Student: What is the target?

Tutor: It is a LytTR family DNA-binding domain-containing protein from Intestinibaculum porci, possibly just one domain of it.

Student: Here is the target sequence: MKVKTNISPKFQETYAIICSDALNEEVEEAVAMLSHQSQPIVVLDRERQVILKPADIYMVKVEGRDVFIYTKQHRYLSRKRLYSMKEQVPDLLQISKSTLVNKAYLDCFEPGFSGSLLIKLENGLSDYVSRHYLPAFKKYLGL

And here is the starting design, an 80-residue minibinder: GRRRRIRVRRRGNIIVIEAPDGVYAIRHRGRSRRARRLLIRILRRYGHLFTRRQLRLLQRVFSNARLRPILQAARRILDQ

Where does it sit on the target?

Tutor: All structures and binding outcomes here are computed, not measured. The site centers on the target strand running from D107 to P111. The binder's third strand pairs with it, backbone to backbone, through A25 and R27, with Y24 alongside. From the binder's first helix, R34 and R41 form salt bridges with the target's D107 and E110. Each variant is compared with its parent, the best design up to that point.

Student: Is the L38V variant predicted to bind the target more weakly than the parent, or more strongly?

Tutor: Much more weakly, by prediction. L38, in the binder's first helix, rests against the target's C108 and E110. With valine, the complex has no reliable placement. A shorter side chain that branches near the backbone may fail to reach that surface.

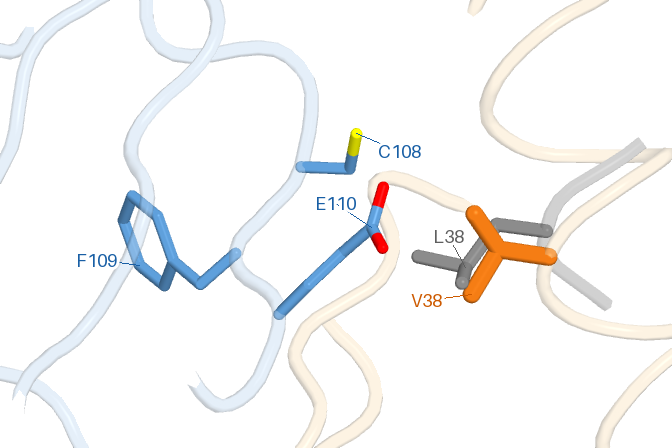
L38V near the target's C108, F109 and E110, with the old side chain gray, the new one orange and target residues blue. Each close-up shows one of several predicted models, with close polar atoms joined by dashes; the discussion ignores those that don't recur across predictions.

Student: I'm tempted to drop L38Q from the panel. Would that mean missing a better predicted binder?

Tutor: No, drop it; predicted binding declines sharply. Glutamine has the reach that valine lacks, yet the docking is again uncertain. Its polar amide is probably a poor substitute for leucine's hydrocarbon against C108.

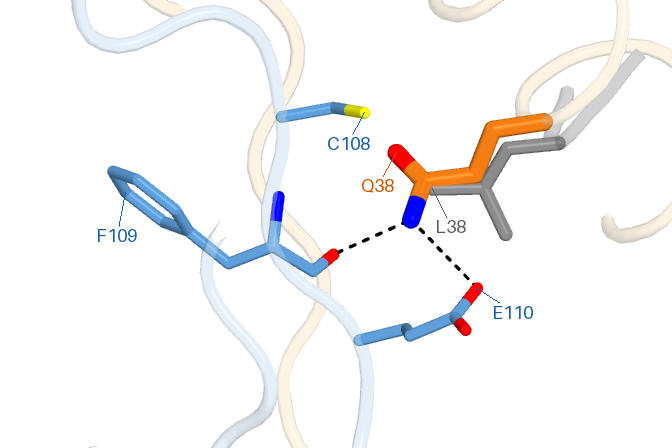
L38Q beside the target's C108, F109 and E110.

Student: Does L38Y weaken or strengthen predicted binding?

Tutor: It weakens it greatly in the model, and no dependable arrangement emerges. Tyrosine offers plenty of nonpolar surface, but its broad, rigid ring may not fit where leucine meets C108 and E110.

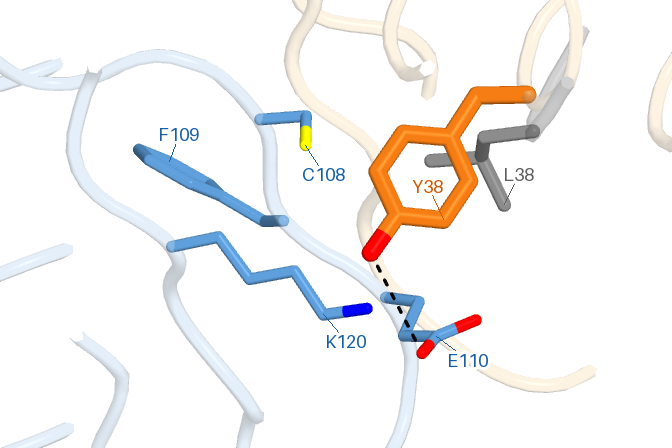
L38Y with the target's C108, F109, E110 and K120.

Student: How does the L38E variant stack up against the parent?

Tutor: Far behind it in predicted binding, with a pose too uncertain to read contacts from. Glutamate would put a negative charge beside the target's own E110. Taken together, these substitutions suggest that the position needs both leucine's shape and its nonpolar character.

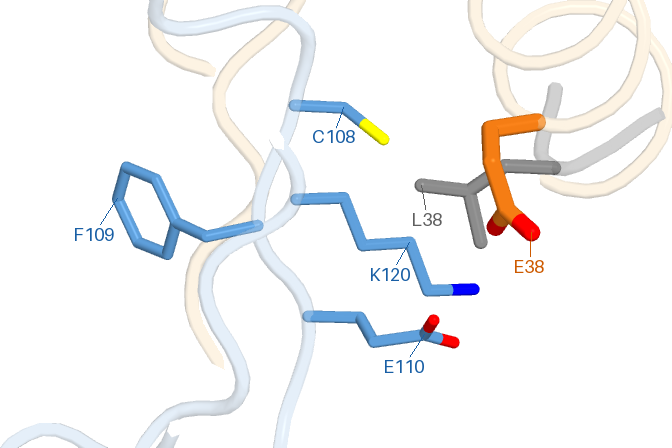
L38E with the target's C108, F109, E110 and K120.

Student: Would Y24H make computed binding weaker or stronger?

Tutor: Much weaker, most likely. Y24, on the binder's third strand, lies against the target's E110 and P111, whereas the histidine variant finds no convincing position. Aromatic rings pack well on proline, and a smaller, more polar ring may cover it too poorly.

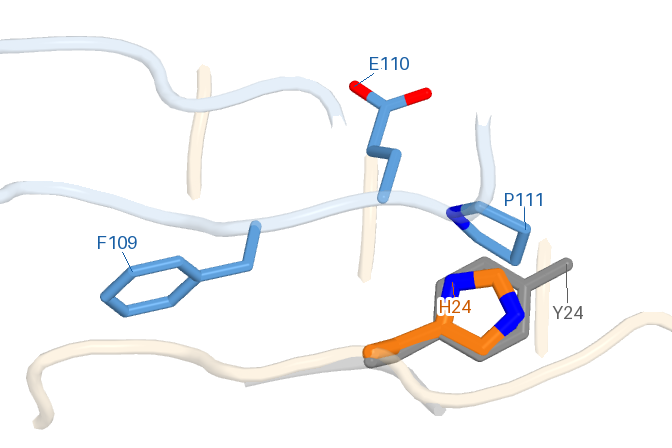
Y24H beside the target's F109, E110 and P111.

Student: Going by the predictions, would I miss a better binder by leaving out S32Y?

Tutor: No, its computed binding falls steeply. S32, in a binder loop, hydrogen-bonds to the target's D107. With tyrosine, the model cannot place the binder with confidence. Tyrosine keeps a hydroxyl but holds it much farther from the backbone, probably too far out to make the same bond.

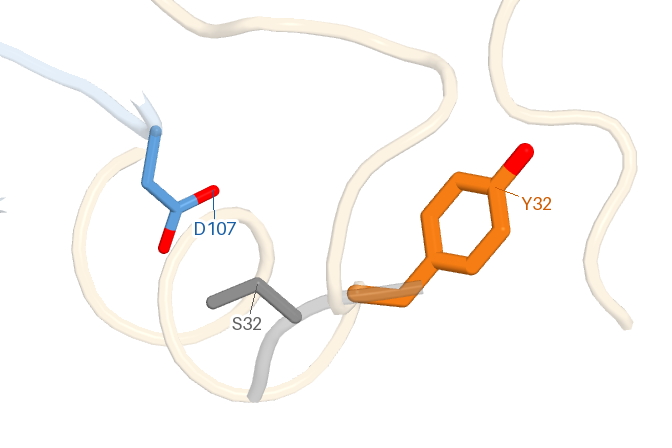
S32Y and the target's D107.

Student: Does R34Y weaken or strengthen modelled binding?

Tutor: Neither; the prediction is steady. R34, in the first helix, makes a salt bridge with the target's D107, leans on K120 and hydrogen-bonds to the backbone of L121 and E122. Tyrosine gives up those polar links and lies against K120 and G124, while the backbone of the binder's A35 gains a hydrogen bond to D107. The gains may offset the losses. The parent keeps R34.

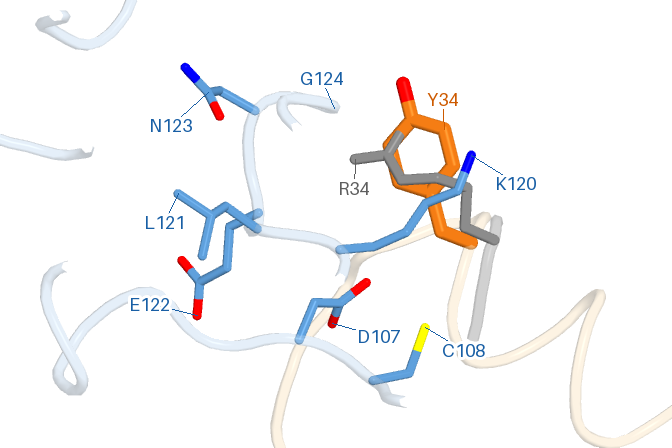
R34Y among the target's D107, C108 and K120 through G124.

Student: How does I14W compare with the parent?

Tutor: It is far ahead in predicted binding. I14, on the binder's second strand, has no lasting contact with the target. Tryptophan reaches across L106, D107, C108 and F109. The binder's R34 also picks up contact with C108, though it loses its bond to the E122 backbone. The large ring probably buries nonpolar surface that isoleucine cannot reach. This variant becomes the parent.

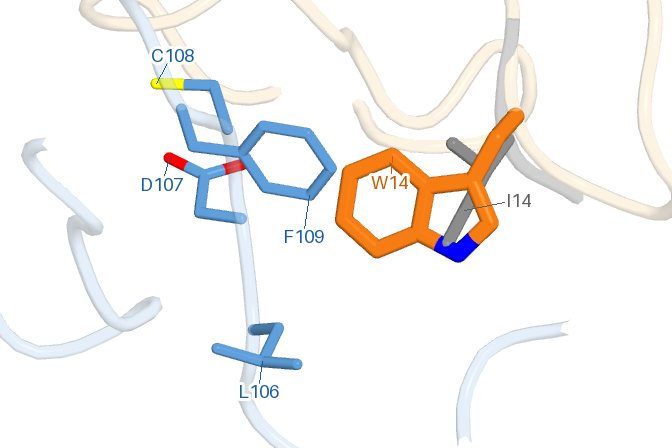
I14W with the target's L106, D107, C108 and F109.

Student: Is the A25G variant expected to bind more weakly than this parent, or more strongly?

Tutor: Much more strongly, the prediction says. A25, on the third strand, both hydrogen-bonds to the backbone of the target's F109 and packs against that residue. Glycine keeps the bond and loses the packing, so these contacts alone don't explain the gain. Perhaps removing the methyl group lets the surfaces settle closer. The parent now carries both I14W and A25G.

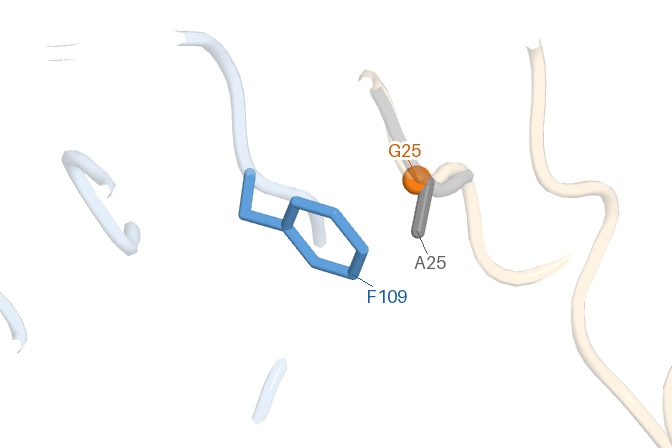
A25G beside the target's F109.

Student: I'm tempted to drop V23I. Would that cost me a better predicted binder?

Tutor: No, it is expected to bind about the same. V23, on the third strand, only grazes the target's F109, E110, P111 and L117. Isoleucine makes firmer contact with F109 and L117, which suits its nonpolar character but brings no clear benefit. V23 stays.

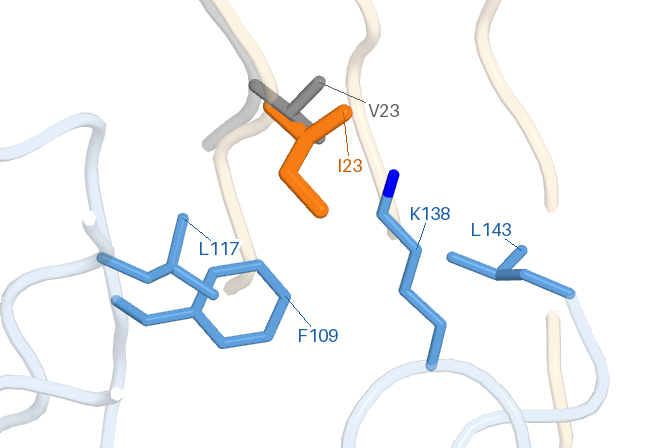
V23I with the target's F109, L117, K138 and L143.

Student: Does G22S weaken or strengthen computed binding?

Tutor: It weakens it, according to the model. G22, on the same strand, just brushes the target's P111, and serine presses against it. The binder's W14 also gains packing and a hydrogen bond with the target's Y140, and V23 gains contact with F109. Those additions don't account for a decline. Possibly the backbone here prefers a shape that glycine adopts more easily.

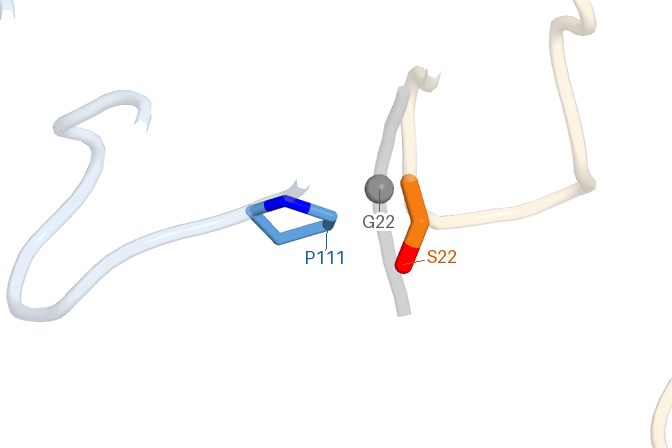
G22S next to the target's P111.

Student: How does S63T stack up against the parent?

Tutor: Roughly level in computed binding. Position 63 is in a binder loop, and neither serine nor threonine holds any contact with the target, so the extra methyl group presumably has nothing to act on. The change is not kept.

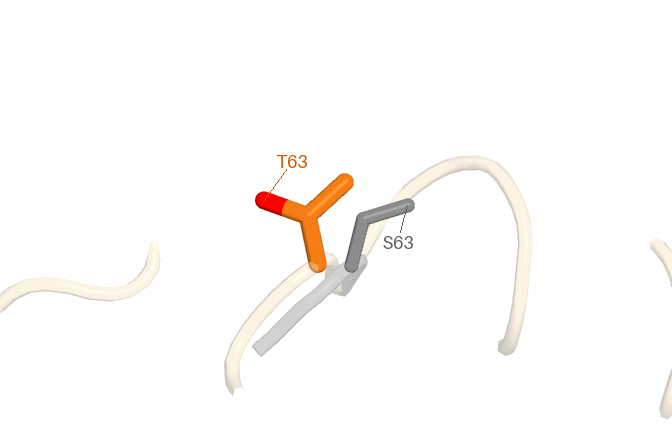
S63T, with no target residue near enough to be drawn.

Student: Is R29Y predicted to bind more weakly or more strongly?

Tutor: Probably neither; the predictions are roughly equal. R29 is in the loop after the binder's third strand and has no persistent partner on the target. The tyrosine ring finds none either, and the parent stays as it is.

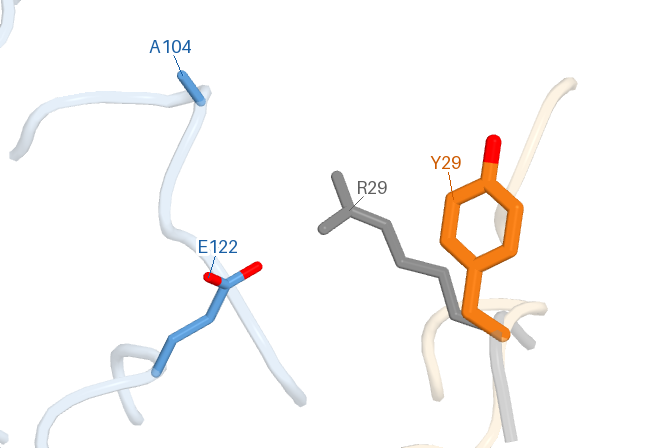
R29Y with the target's A104 and E122.

Student: If I drop R31V from the panel, do I miss a better predicted binder?

Tutor: No, modelled binding is about the same. Neither arginine nor valine at this loop position engages the target consistently. Although the binder's S32 is next door, the charge at 31 appears to contribute little.

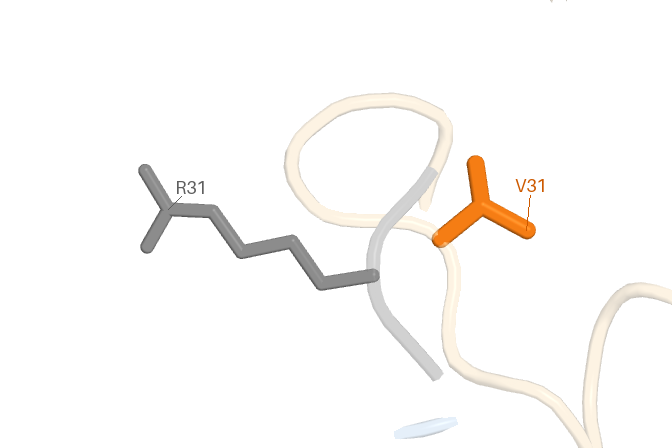
R31V, with no target residue within drawing range.

Student: Is N64H expected to weaken or strengthen binding?

Tutor: Neither; predicted binding holds steady. Like its neighbor S63, N64 is a binder loop residue away from the interface, and histidine forms no stable contact there either. The parent is unchanged.

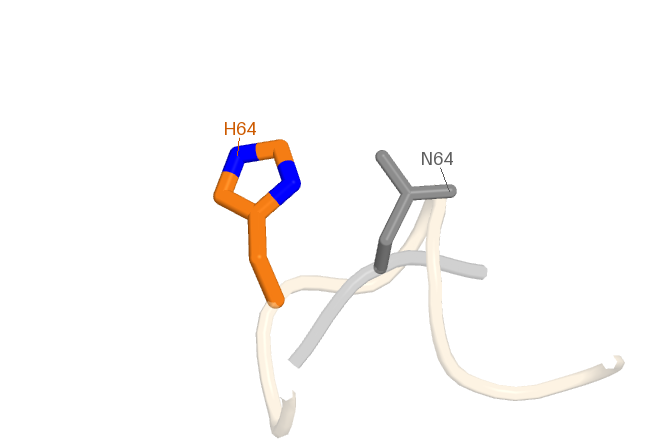
N64H, with the old binder laid onto the new pose and no target residue close enough to draw.

Student: How does G25V stack up against the parent?

Tutor: Far behind it, by prediction. Valine keeps glycine's backbone bond to the target's F109 and adds packing against that residue, but the binder's W14 loses contact with the target's D107 and C108. A side chain here seems to act as a wedge, which would also explain why glycine does better than alanine.

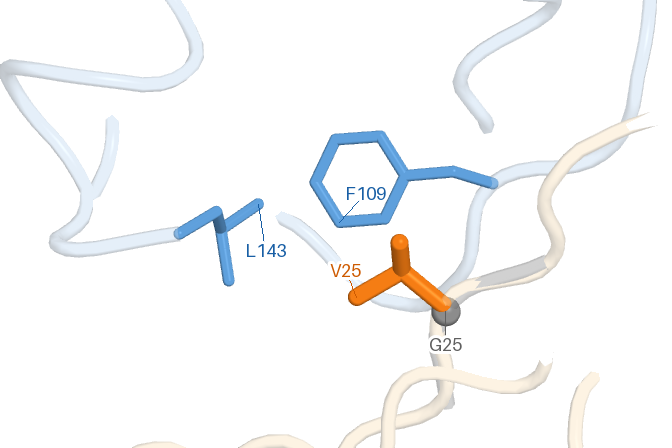
G25V with the target's F109 and L143.

Student: Is the G25W variant predicted to bind more weakly than the parent, or more strongly?

Tutor: Much more weakly, the model suggests. The backbone bond survives, and tryptophan touches the target's F109, L117, K138 and L143. However, the binder's W14 loses contact with C108 and L141, and its V16 comes away from L143. The ring apparently wins its contacts by displacing more useful ones. G25 stays.

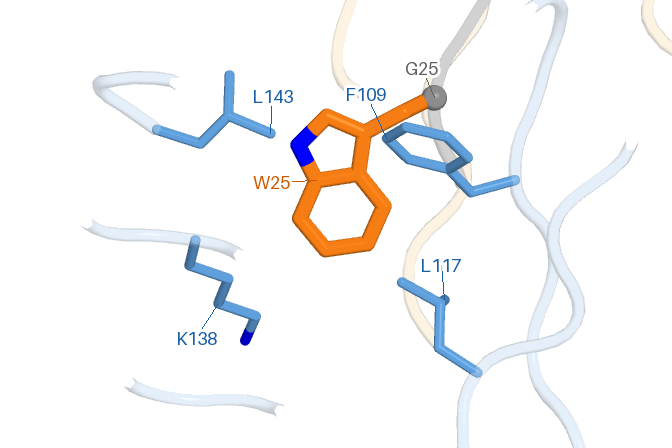
G25W among the target's F109, L117, K138 and L143.

Student: I'm tempted to drop R29E. Would that mean missing a better predicted binder?

Tutor: No, it is expected to bind about the same. Glutamate, like arginine, makes no sustained contact with the target from this loop. Since reversing the charge matters as little as introducing tyrosine, the position seems to have little role in recognition.

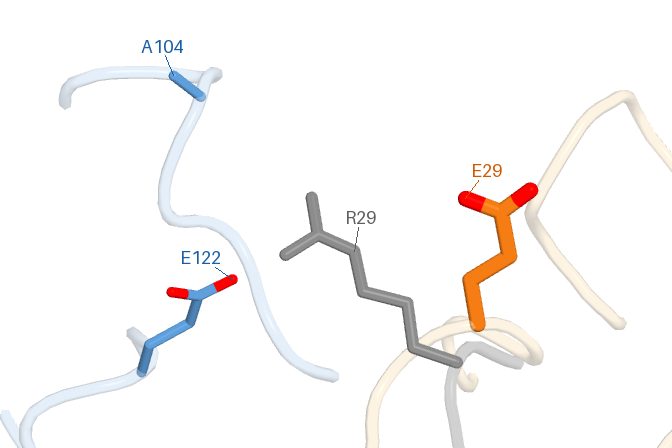
R29E with the target's A104 and E122.

Student: Which design is best overall?

Tutor: The one carrying I14W and A25G. It is predicted to bind far better than the starting design, and its interface is modelled with confidence.

Its sequence is: GRRRRIRVRRRGNWIVIEAPDGVYGIRHRGRSRRARRLLIRILRRYGHLFTRRQLRLLQRVFSNARLRPILQAARRILDQ

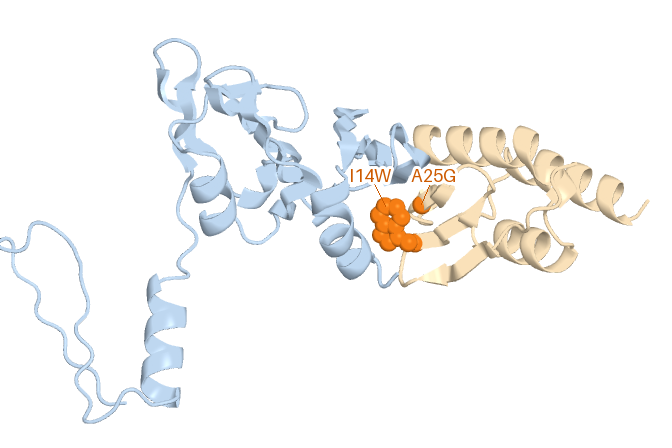
The whole final complex, with the target pale blue, the binder pale orange and the side chains that differ from the start as orange spheres.

Student: So what does this target want from a binder?

Tutor: The predictions favor strand pairing, with the backbones of the binder's G25 and R27 bonded to the target's F109 and D107. Position 25 does best with no side chain, while 14 benefits from a large aromatic one, tryptophan, spread over the target's L106 through F109 and L141. Nearby, the binder's V16 meets L143.

They also favor leucine at 38 against the target's C108 and E110, tyrosine at 24 against E110 and P111, a small hydrogen-bonding serine at 32 for D107, and glycine at 22. The binder's R11 and R27 bond to the target's backbone and R41 pairs with E110, though no variant tests them. R34 pairs with D107, but tyrosine serves about equally well when tried in the starting design.

The changes to avoid, on these predictions, are bulk at 25 or 32, serine at 22, histidine at 24, and shorter, polar or aromatic replacements for L38. Those tried at 23, 29, 31, 63 and 64 make little difference. Added contacts do not guarantee better predicted binding, especially when they come at the expense of W14's packing.